# Antibody variants against a head decoration protein

The antibody Fv covered a surface of the head decoration protein made mostly of loops, with a few helical residues, where charged side chains lay among hydrophobic ones and exposed backbone. All structures and outcomes here were computed, not measured.

Target sequence: MTTFWGGTAQIFGNRDVSYRQDNLIAGELQPVPQNITLKGNQGILRRGTILGKDKTGVYVVSKATATDGSEKSLIVLVDTYDTGSGDVSGAGGYFTGEFNANRIIMDDSWTLETLRDAARPLALFFQDVVNADNPT

Starting antibody: VH: QVQLVQSGAEVKKPGASVKVSCKGSGYNFAPNPMHWVRQAPGQRLEWIGEIFPALLDTRYNQKFKGRVTLTVDISASTAYMELSSLRSEDTAVYYCARENKIYNTPDIWGQGTLVTVSS VL: DVVMTQSPLSLPVTPGEPASISCRSSQSLERLPGIYNLNWYLQKPGQSPQLLIYGAKVRISGVPDRFSGSGSGTDFTLKISRVEAEDVGVYYCMQDLDLPLTFGQGTKVEIK

Structure prediction before any mutation:
Amino acid sequence: MTTFWGGTAQIFGNRDVSYRQDNLIAGELQPVPQNITLKGNQGILRRGTILGKDKTGVYVVSKATATDGSEKSLIVLVDTYDTGSGDVSGAGGYFTGEFNANRIIMDDSWTLETLRDAARPLALFFQDVVNADNPT
Amino acid sequence: QVQLVQSGAEVKKPGASVKVSCKGSGYNFAPNPMHWVRQAPGQRLEWIGEIFPALLDTRYNQKFKGRVTLTVDISASTAYMELSSLRSEDTAVYYCARENKIYNTPDIWGQGTLVTVSS
Amino acid sequence: DVVMTQSPLSLPVTPGEPASISCRSSQSLERLPGIYNLNWYLQKPGQSPQLLIYGAKVRISGVPDRFSGSGSGTDFTLKISRVEAEDVGVYYCMQDLDLPLTFGQGTKVEIK
């Protein structure tokens, strides 16, 4: 192990999801999270997942093909939650902000282009972070 | 429909190289890591490495250090694995597998490519 | 490397009977509290692996509810409450906590 992240733990080969998602926010200003309720039985929902609010006011993984409002009322999930035991109250969502397009997690029904179009009116922006070594 | 289609079976001599292709369709290729995994006869699945296409970020199993190269052609939605200095113990079925970032693990696998290394 | 150990390696079952597969890791698979980096795959004869369960216990859409995952820390279990003919194949546990990703030896489930 030859690389450390932060002061204590840059581990070569480490697959810690927290480390990989630390670059979620693309701007210098942290967006302000707001409280949301996650619908239960969606498994593990990870920080950076694109969610939407359904007809009942709870948040689900957003699908571009949805018709219950969750395709429009987009947010970025703040933290990782296990929804296996039912609805999760008190979760956090970013309603606005600038995010790294390579660190968000979107359902296969979205393309980055269609997600950007849907998110722009909400002031959710997904920016490409330039690779300093070898951009392609 | 999310699908990964791999190139056909190959027979190689020891010391040669092989390059296996994996074409993805029905999903966003660039932001989803692609994994490579092999299975030798009678042995467990063995992870070879991963590539994040949008970043060209690669991670390799140290067991294959210096012998494996992972690349992508984003415009063709195709990943490649090249394995050099082949040995008879490299005889295996080689899989590509797309990581679903929601699950944080491979969920869609290619059909596999048999690589046979024989003298 | 995280070593994954499965037992049993061969599991002949009568149709309709339960099956239970154990997986043990050489280190805890918990990085975030209550979230375990343990997945279960099934490789049916002549097919590629298919993901059944992630996060130790979460079934993938379309996986029948006769499949259940449980466990914590280093010890995990996959159960099939009533084995059907379509469940035949080799079951693998896999950890996604640390690189390299590592699999168990596999458990061959077959109808006797």

Numbering runs sequentially along each chain, without an antibody numbering scheme.

## Round 1: heavy-chain N28D

Heavy-chain N28D, in CDR-H1, scored far below the starting design. The asparagine had hydrogen-bonded to the backbone of target W110, and the variant could not be placed reliably. Aspartate's side chain cannot donate a hydrogen bond, and its charge may have repelled target D108.

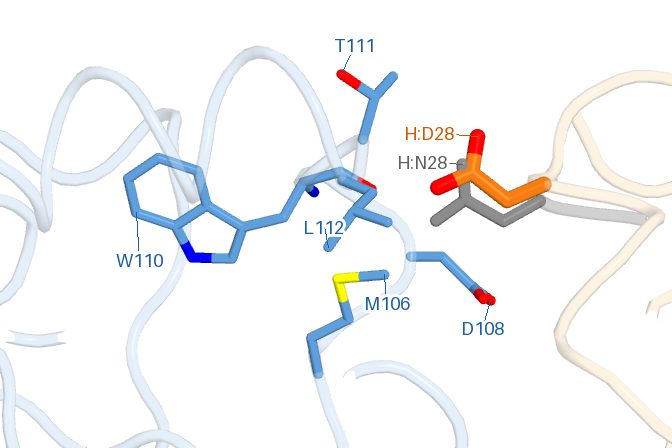
Heavy-chain N28D laid onto the earlier pose, with the old side chain gray, the new one orange, and target residues including D108 and W110 blue. Only one of the repeated predictions is pictured each time, with dashes for its possible hydrogen bonds; only those that persist from model to model count as bonds in the text.

## Round 2: heavy-chain I102A

Heavy-chain I102A, in CDR-H3, came out far behind the start in the prediction. Isoleucine had rested against target I105; with alanine, no dependable binding mode emerged. The starting design may have relied on that hydrophobic contact.

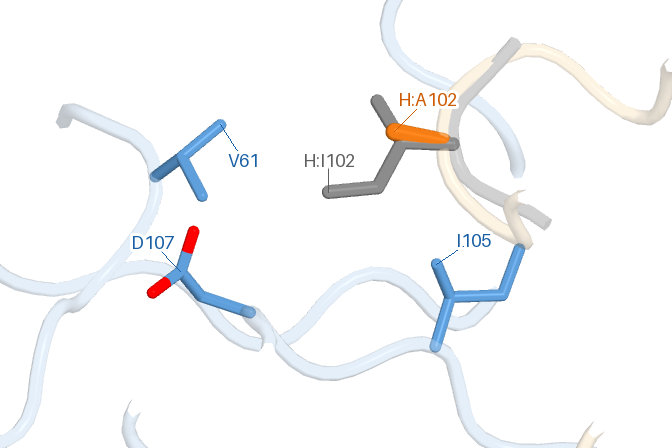
Heavy-chain I102A laid onto the earlier pose, near target V61, I105 and D107.

## Round 3: heavy-chain N28S

The calculation strongly disfavored heavy-chain N28S relative to the start. The antibody's placement again became uncertain. Serine is neutral but short, suggesting that the bond to target W110 needed both the reach and the donor group of asparagine.

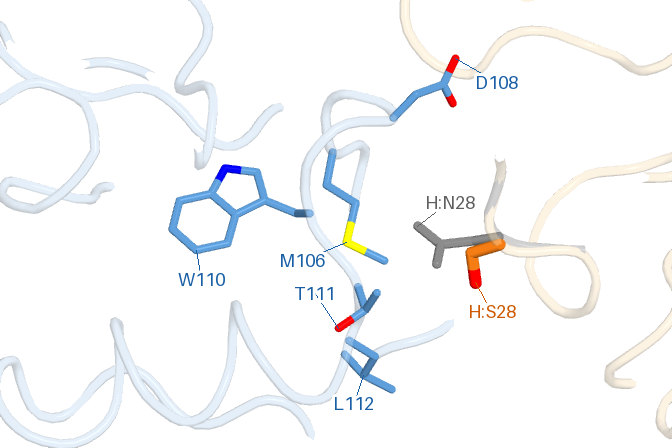
Heavy-chain N28S laid onto the earlier pose, near target M106 and W110.

## Round 4: light-chain D96S

With light-chain D96S, in CDR-L3, the modelled interface improved, and this variant became the current lead. Aspartate had only grazed target R15, whereas serine hydrogen-bonded to it through its own backbone. The smaller, neutral residue may have let the loop settle closer, outweighing a lost salt bridge between light-chain R31 and target D16.

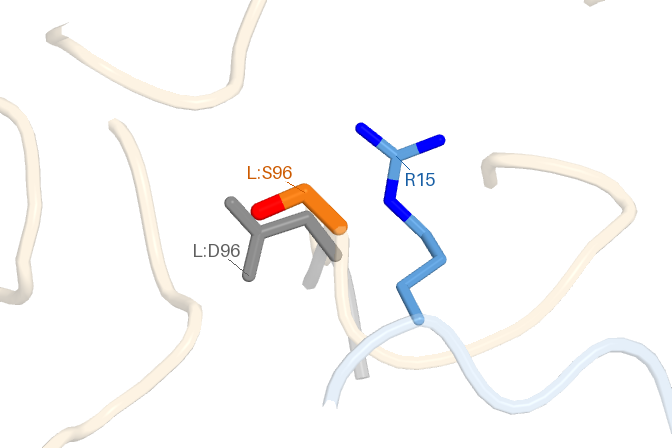
Light-chain D96S beside target R15.

## Round 5: light-chain D98E

Light-chain D98E scored level with the current lead and was not kept. This CDR-L3 aspartate had skimmed target G13, N14 and R15. The longer glutamate lay against target G13 and the pose shifted, without net benefit.

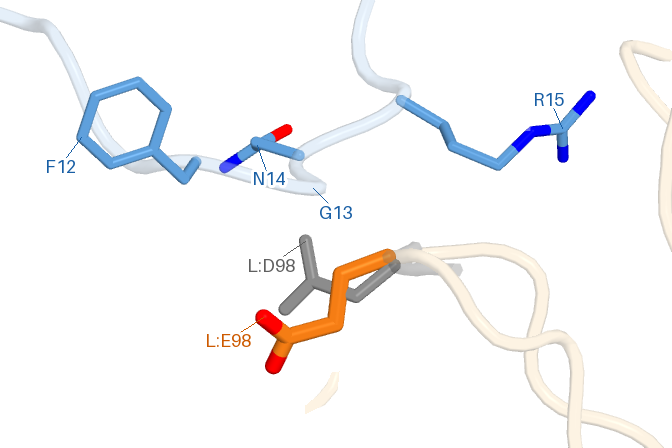
Light-chain D98E beside target F12, G13, N14 and R15.

## Round 6: heavy-chain K101P

The modelled interface deteriorated sharply with heavy-chain K101P. The CDR-H3 lysine had hydrogen-bonded to the backbone of target N102 and I104 and leaned on target I105. Proline, which gave no trustworthy pose, lacks lysine's reach and donor groups and may also have distorted the loop.

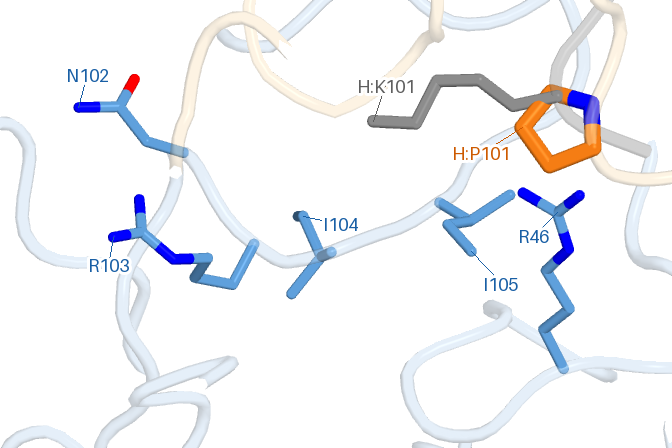
Heavy-chain K101P near target N102, I104 and I105.

## Round 7: heavy-chain I102A and light-chain D98E

Together, heavy-chain I102A and light-chain D98E came out ahead in the prediction, and both joined the current lead. Heavy-chain A102 traded contact with target I105 for a backbone hydrogen bond to target R46, while light-chain E98 still only brushed target G13 through R15. Heavy-chain N28 gained contact with target M106, and heavy-chain N104 lost contact with target R46.

Since D98E alone had changed little, alanine seemingly helped in this setting. Its heavy cost in round 2 had come without either light-chain mutation, and the contacts did not fully explain the reversal.

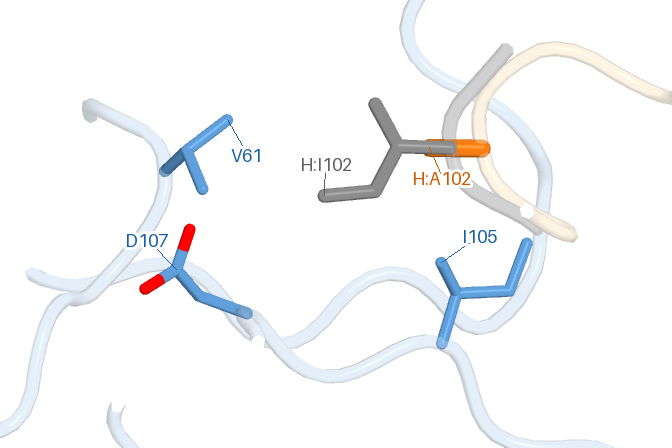
Heavy-chain I102A near target V61, I105 and D107.

## Round 8: light-chain G55M

Light-chain G55M, in CDR-L2, scored far below the current lead. Methionine pressed against target I44, which glycine had scarcely reached, but light-chain Y54 lost both its packing and its hydrogen bond there. The backbone bond to target R46 also passed from heavy-chain A102 to K101. The added bulk probably displaced a more useful neighbor.

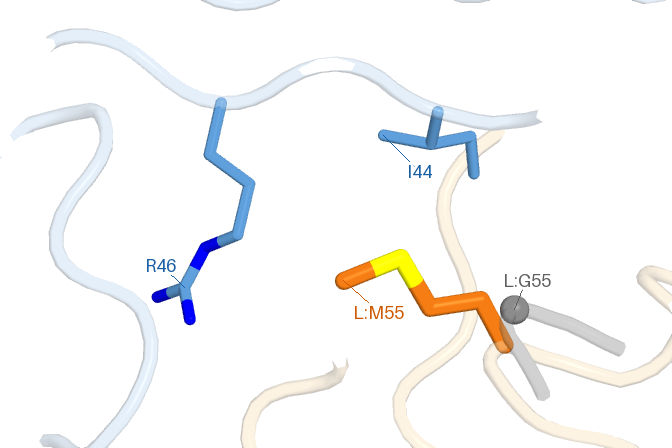
Light-chain G55M beside target I44 and R46.

## Round 9: light-chain L99E

Light-chain L99E was expected to hurt considerably. The CDR-L3 leucine had lain against target R15 and shared a backbone-to-backbone hydrogen bond with target G13. Glutamate held no lasting contact, and the pose moved. Nonpolar packing apparently served better here than a charge opposite to the arginine's.

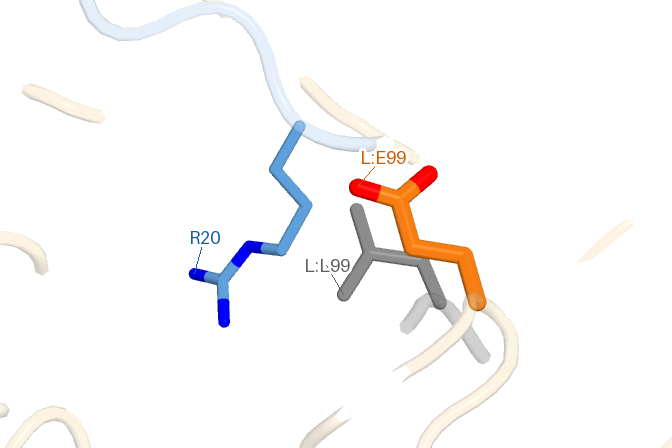
Light-chain L99E near target R20, with the old binder laid onto the new pose.

## Round 10: light-chain R31K and Y54R

The pair of light-chain R31K and Y54R fell far behind in the prediction. R31, in CDR-L1, had contacted target D16, and framework Y54 had both touched target I44 and bonded to its backbone. The variant found no convincing placement. Losing the tyrosine was a plausible cause, but neither mutation was tested alone.

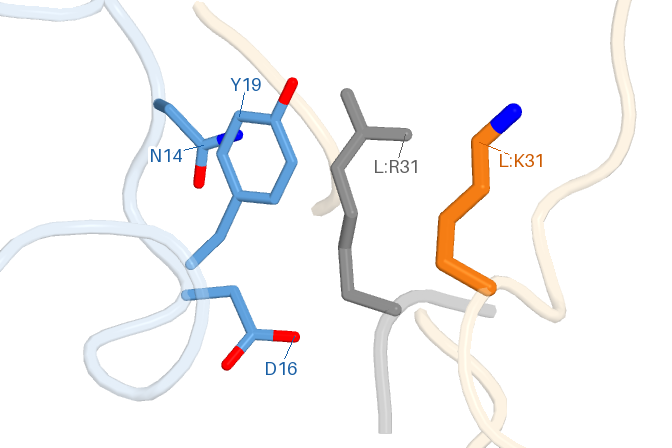
Light-chain R31K laid onto the earlier pose, near target N14, D16 and Y19.

## Round 11: light-chain S96V

Light-chain S96V was strongly disfavored by the calculation. Serine's backbone had bonded to target R15, and with valine the pose became unreliable. Because serine outperformed both aspartate and branched, nonpolar valine, this position seemed to suit a small, neutral, polar residue.

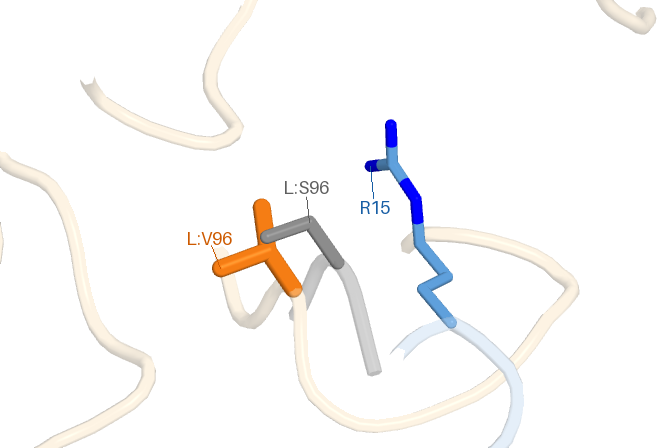
Light-chain S96V beside target R15.

## Round 12: heavy-chain T58M

Heavy-chain T58M, in CDR-H2, left the prediction essentially unchanged and was not adopted. Neither residue made persistent contact with the target, consistent with a position outside the interface.

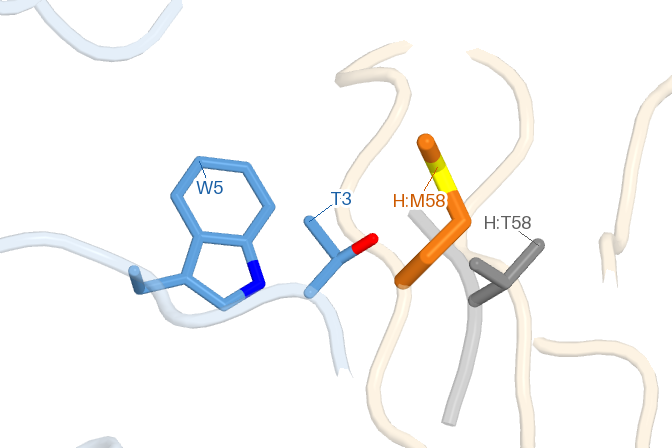
Heavy-chain T58M with target T3 and W5.

## Round 13: heavy-chain T58D

With heavy-chain T58D, the modelled interface deteriorated greatly. The pose shifted, although aspartate engaged the target no more than threonine had, so direct contacts offered no explanation. As methionine was tolerated, the charge may have unsettled the loop.

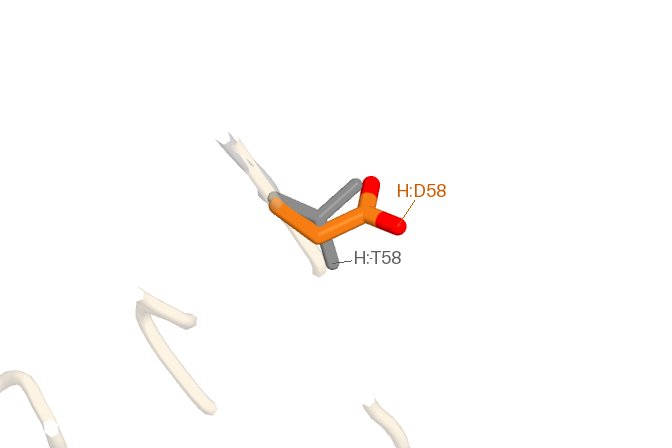
Heavy-chain T58D, with the old binder laid onto the new pose.

## Round 14: heavy-chain F52M

Heavy-chain F52M, in CDR-H2, came out about even with the current lead, which stayed in place. Phenylalanine had rested on target N102, while methionine merely grazed target R103. Heavy-chain R59 no longer sat near the like-charged target R20, which may have offset the lost packing.

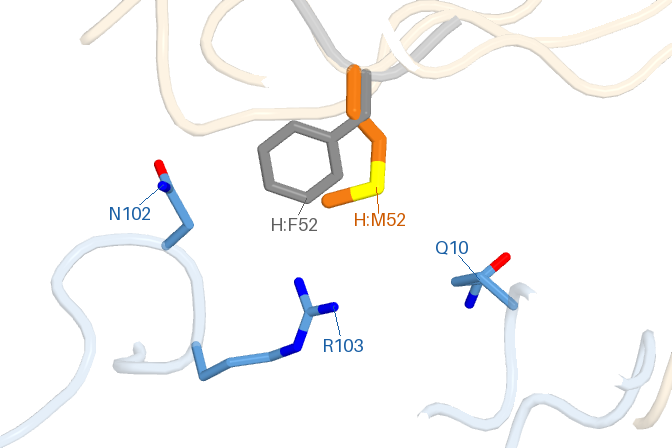
Heavy-chain F52M near target Q10, N102 and R103.

## Round 15: light-chain I35L and V58T

Combining light-chain I35L and V58T gave a variant that scored far below the current lead. I35, in CDR-L1, had contacted target I44, and V58, in CDR-L2, had covered target G43 and I44. No reliable complex emerged. Altered branching, added polarity or both may have spoiled this hydrophobic fit.

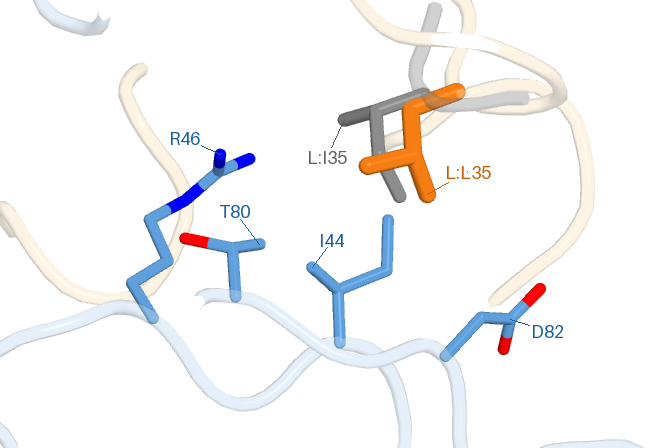
Light-chain I35L near target I44, R46, T80 and D82.

## Round 16: light-chain N37E

Light-chain N37E, in CDR-L1, was favored by the calculation and entered the current lead. Asparagine had made no stable target contact, whereas glutamate formed a salt bridge with target R46. Its extra length and negative charge likely accounted for the gain.

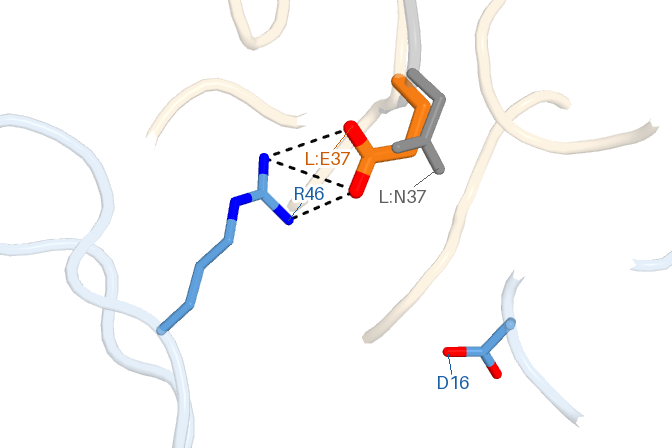
Light-chain N37E beside target D16 and R46.

## The resulting design

The best design carried heavy-chain I102A and light-chain N37E, D96S and D98E, and came out far ahead of the start in the prediction.

Final antibody: VH: QVQLVQSGAEVKKPGASVKVSCKGSGYNFAPNPMHWVRQAPGQRLEWIGEIFPALLDTRYNQKFKGRVTLTVDISASTAYMELSSLRSEDTAVYYCARENKAYNTPDIWGQGTLVTVSS VL: DVVMTQSPLSLPVTPGEPASISCRSSQSLERLPGIYELNWYLQKPGQSPQLLIYGAKVRISGVPDRFSGSGSGTDFTLKISRVEAEDVGVYYCMQSLELPLTFGQGTKVEIK

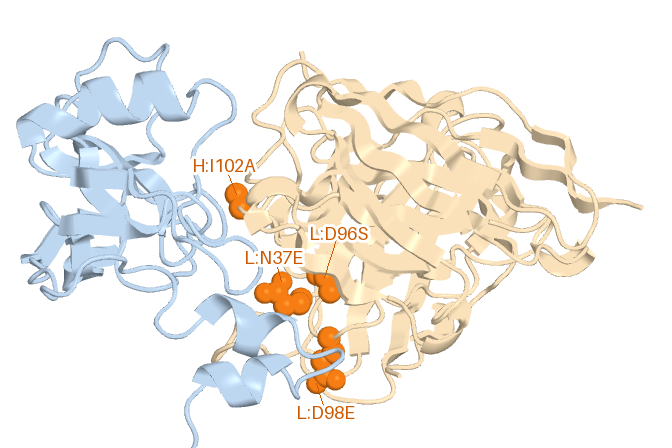
The whole final complex, with the target pale blue, the binder pale orange, and side chains that differ from the start as orange spheres.

## What the predictions favored

On the heavy chain, the predictions favored side chains able to donate hydrogen bonds to target backbone: N28 for target W110, and K101 for target N102 and I104. Salt bridges from heavy-chain R98 and E99 to target D108 and R15, respectively, were present but untested. Alanine at heavy-chain 102 was favored only alongside light-chain S96 and E98.

On the light chain, they favored glutamate at 37 facing target R46, and small, polar S96 and nonpolar L99 at target R15. Around target I44, they preferred aromatic Y54 and hydrophobic I35 and V58, though these were changed only in paired mutations.

The changes to avoid were aspartate or serine at heavy-chain 28, aspartate at heavy-chain 58, proline at heavy-chain 101, bulk at light-chain 55, valine at light-chain 96 and negative charge at light-chain 99.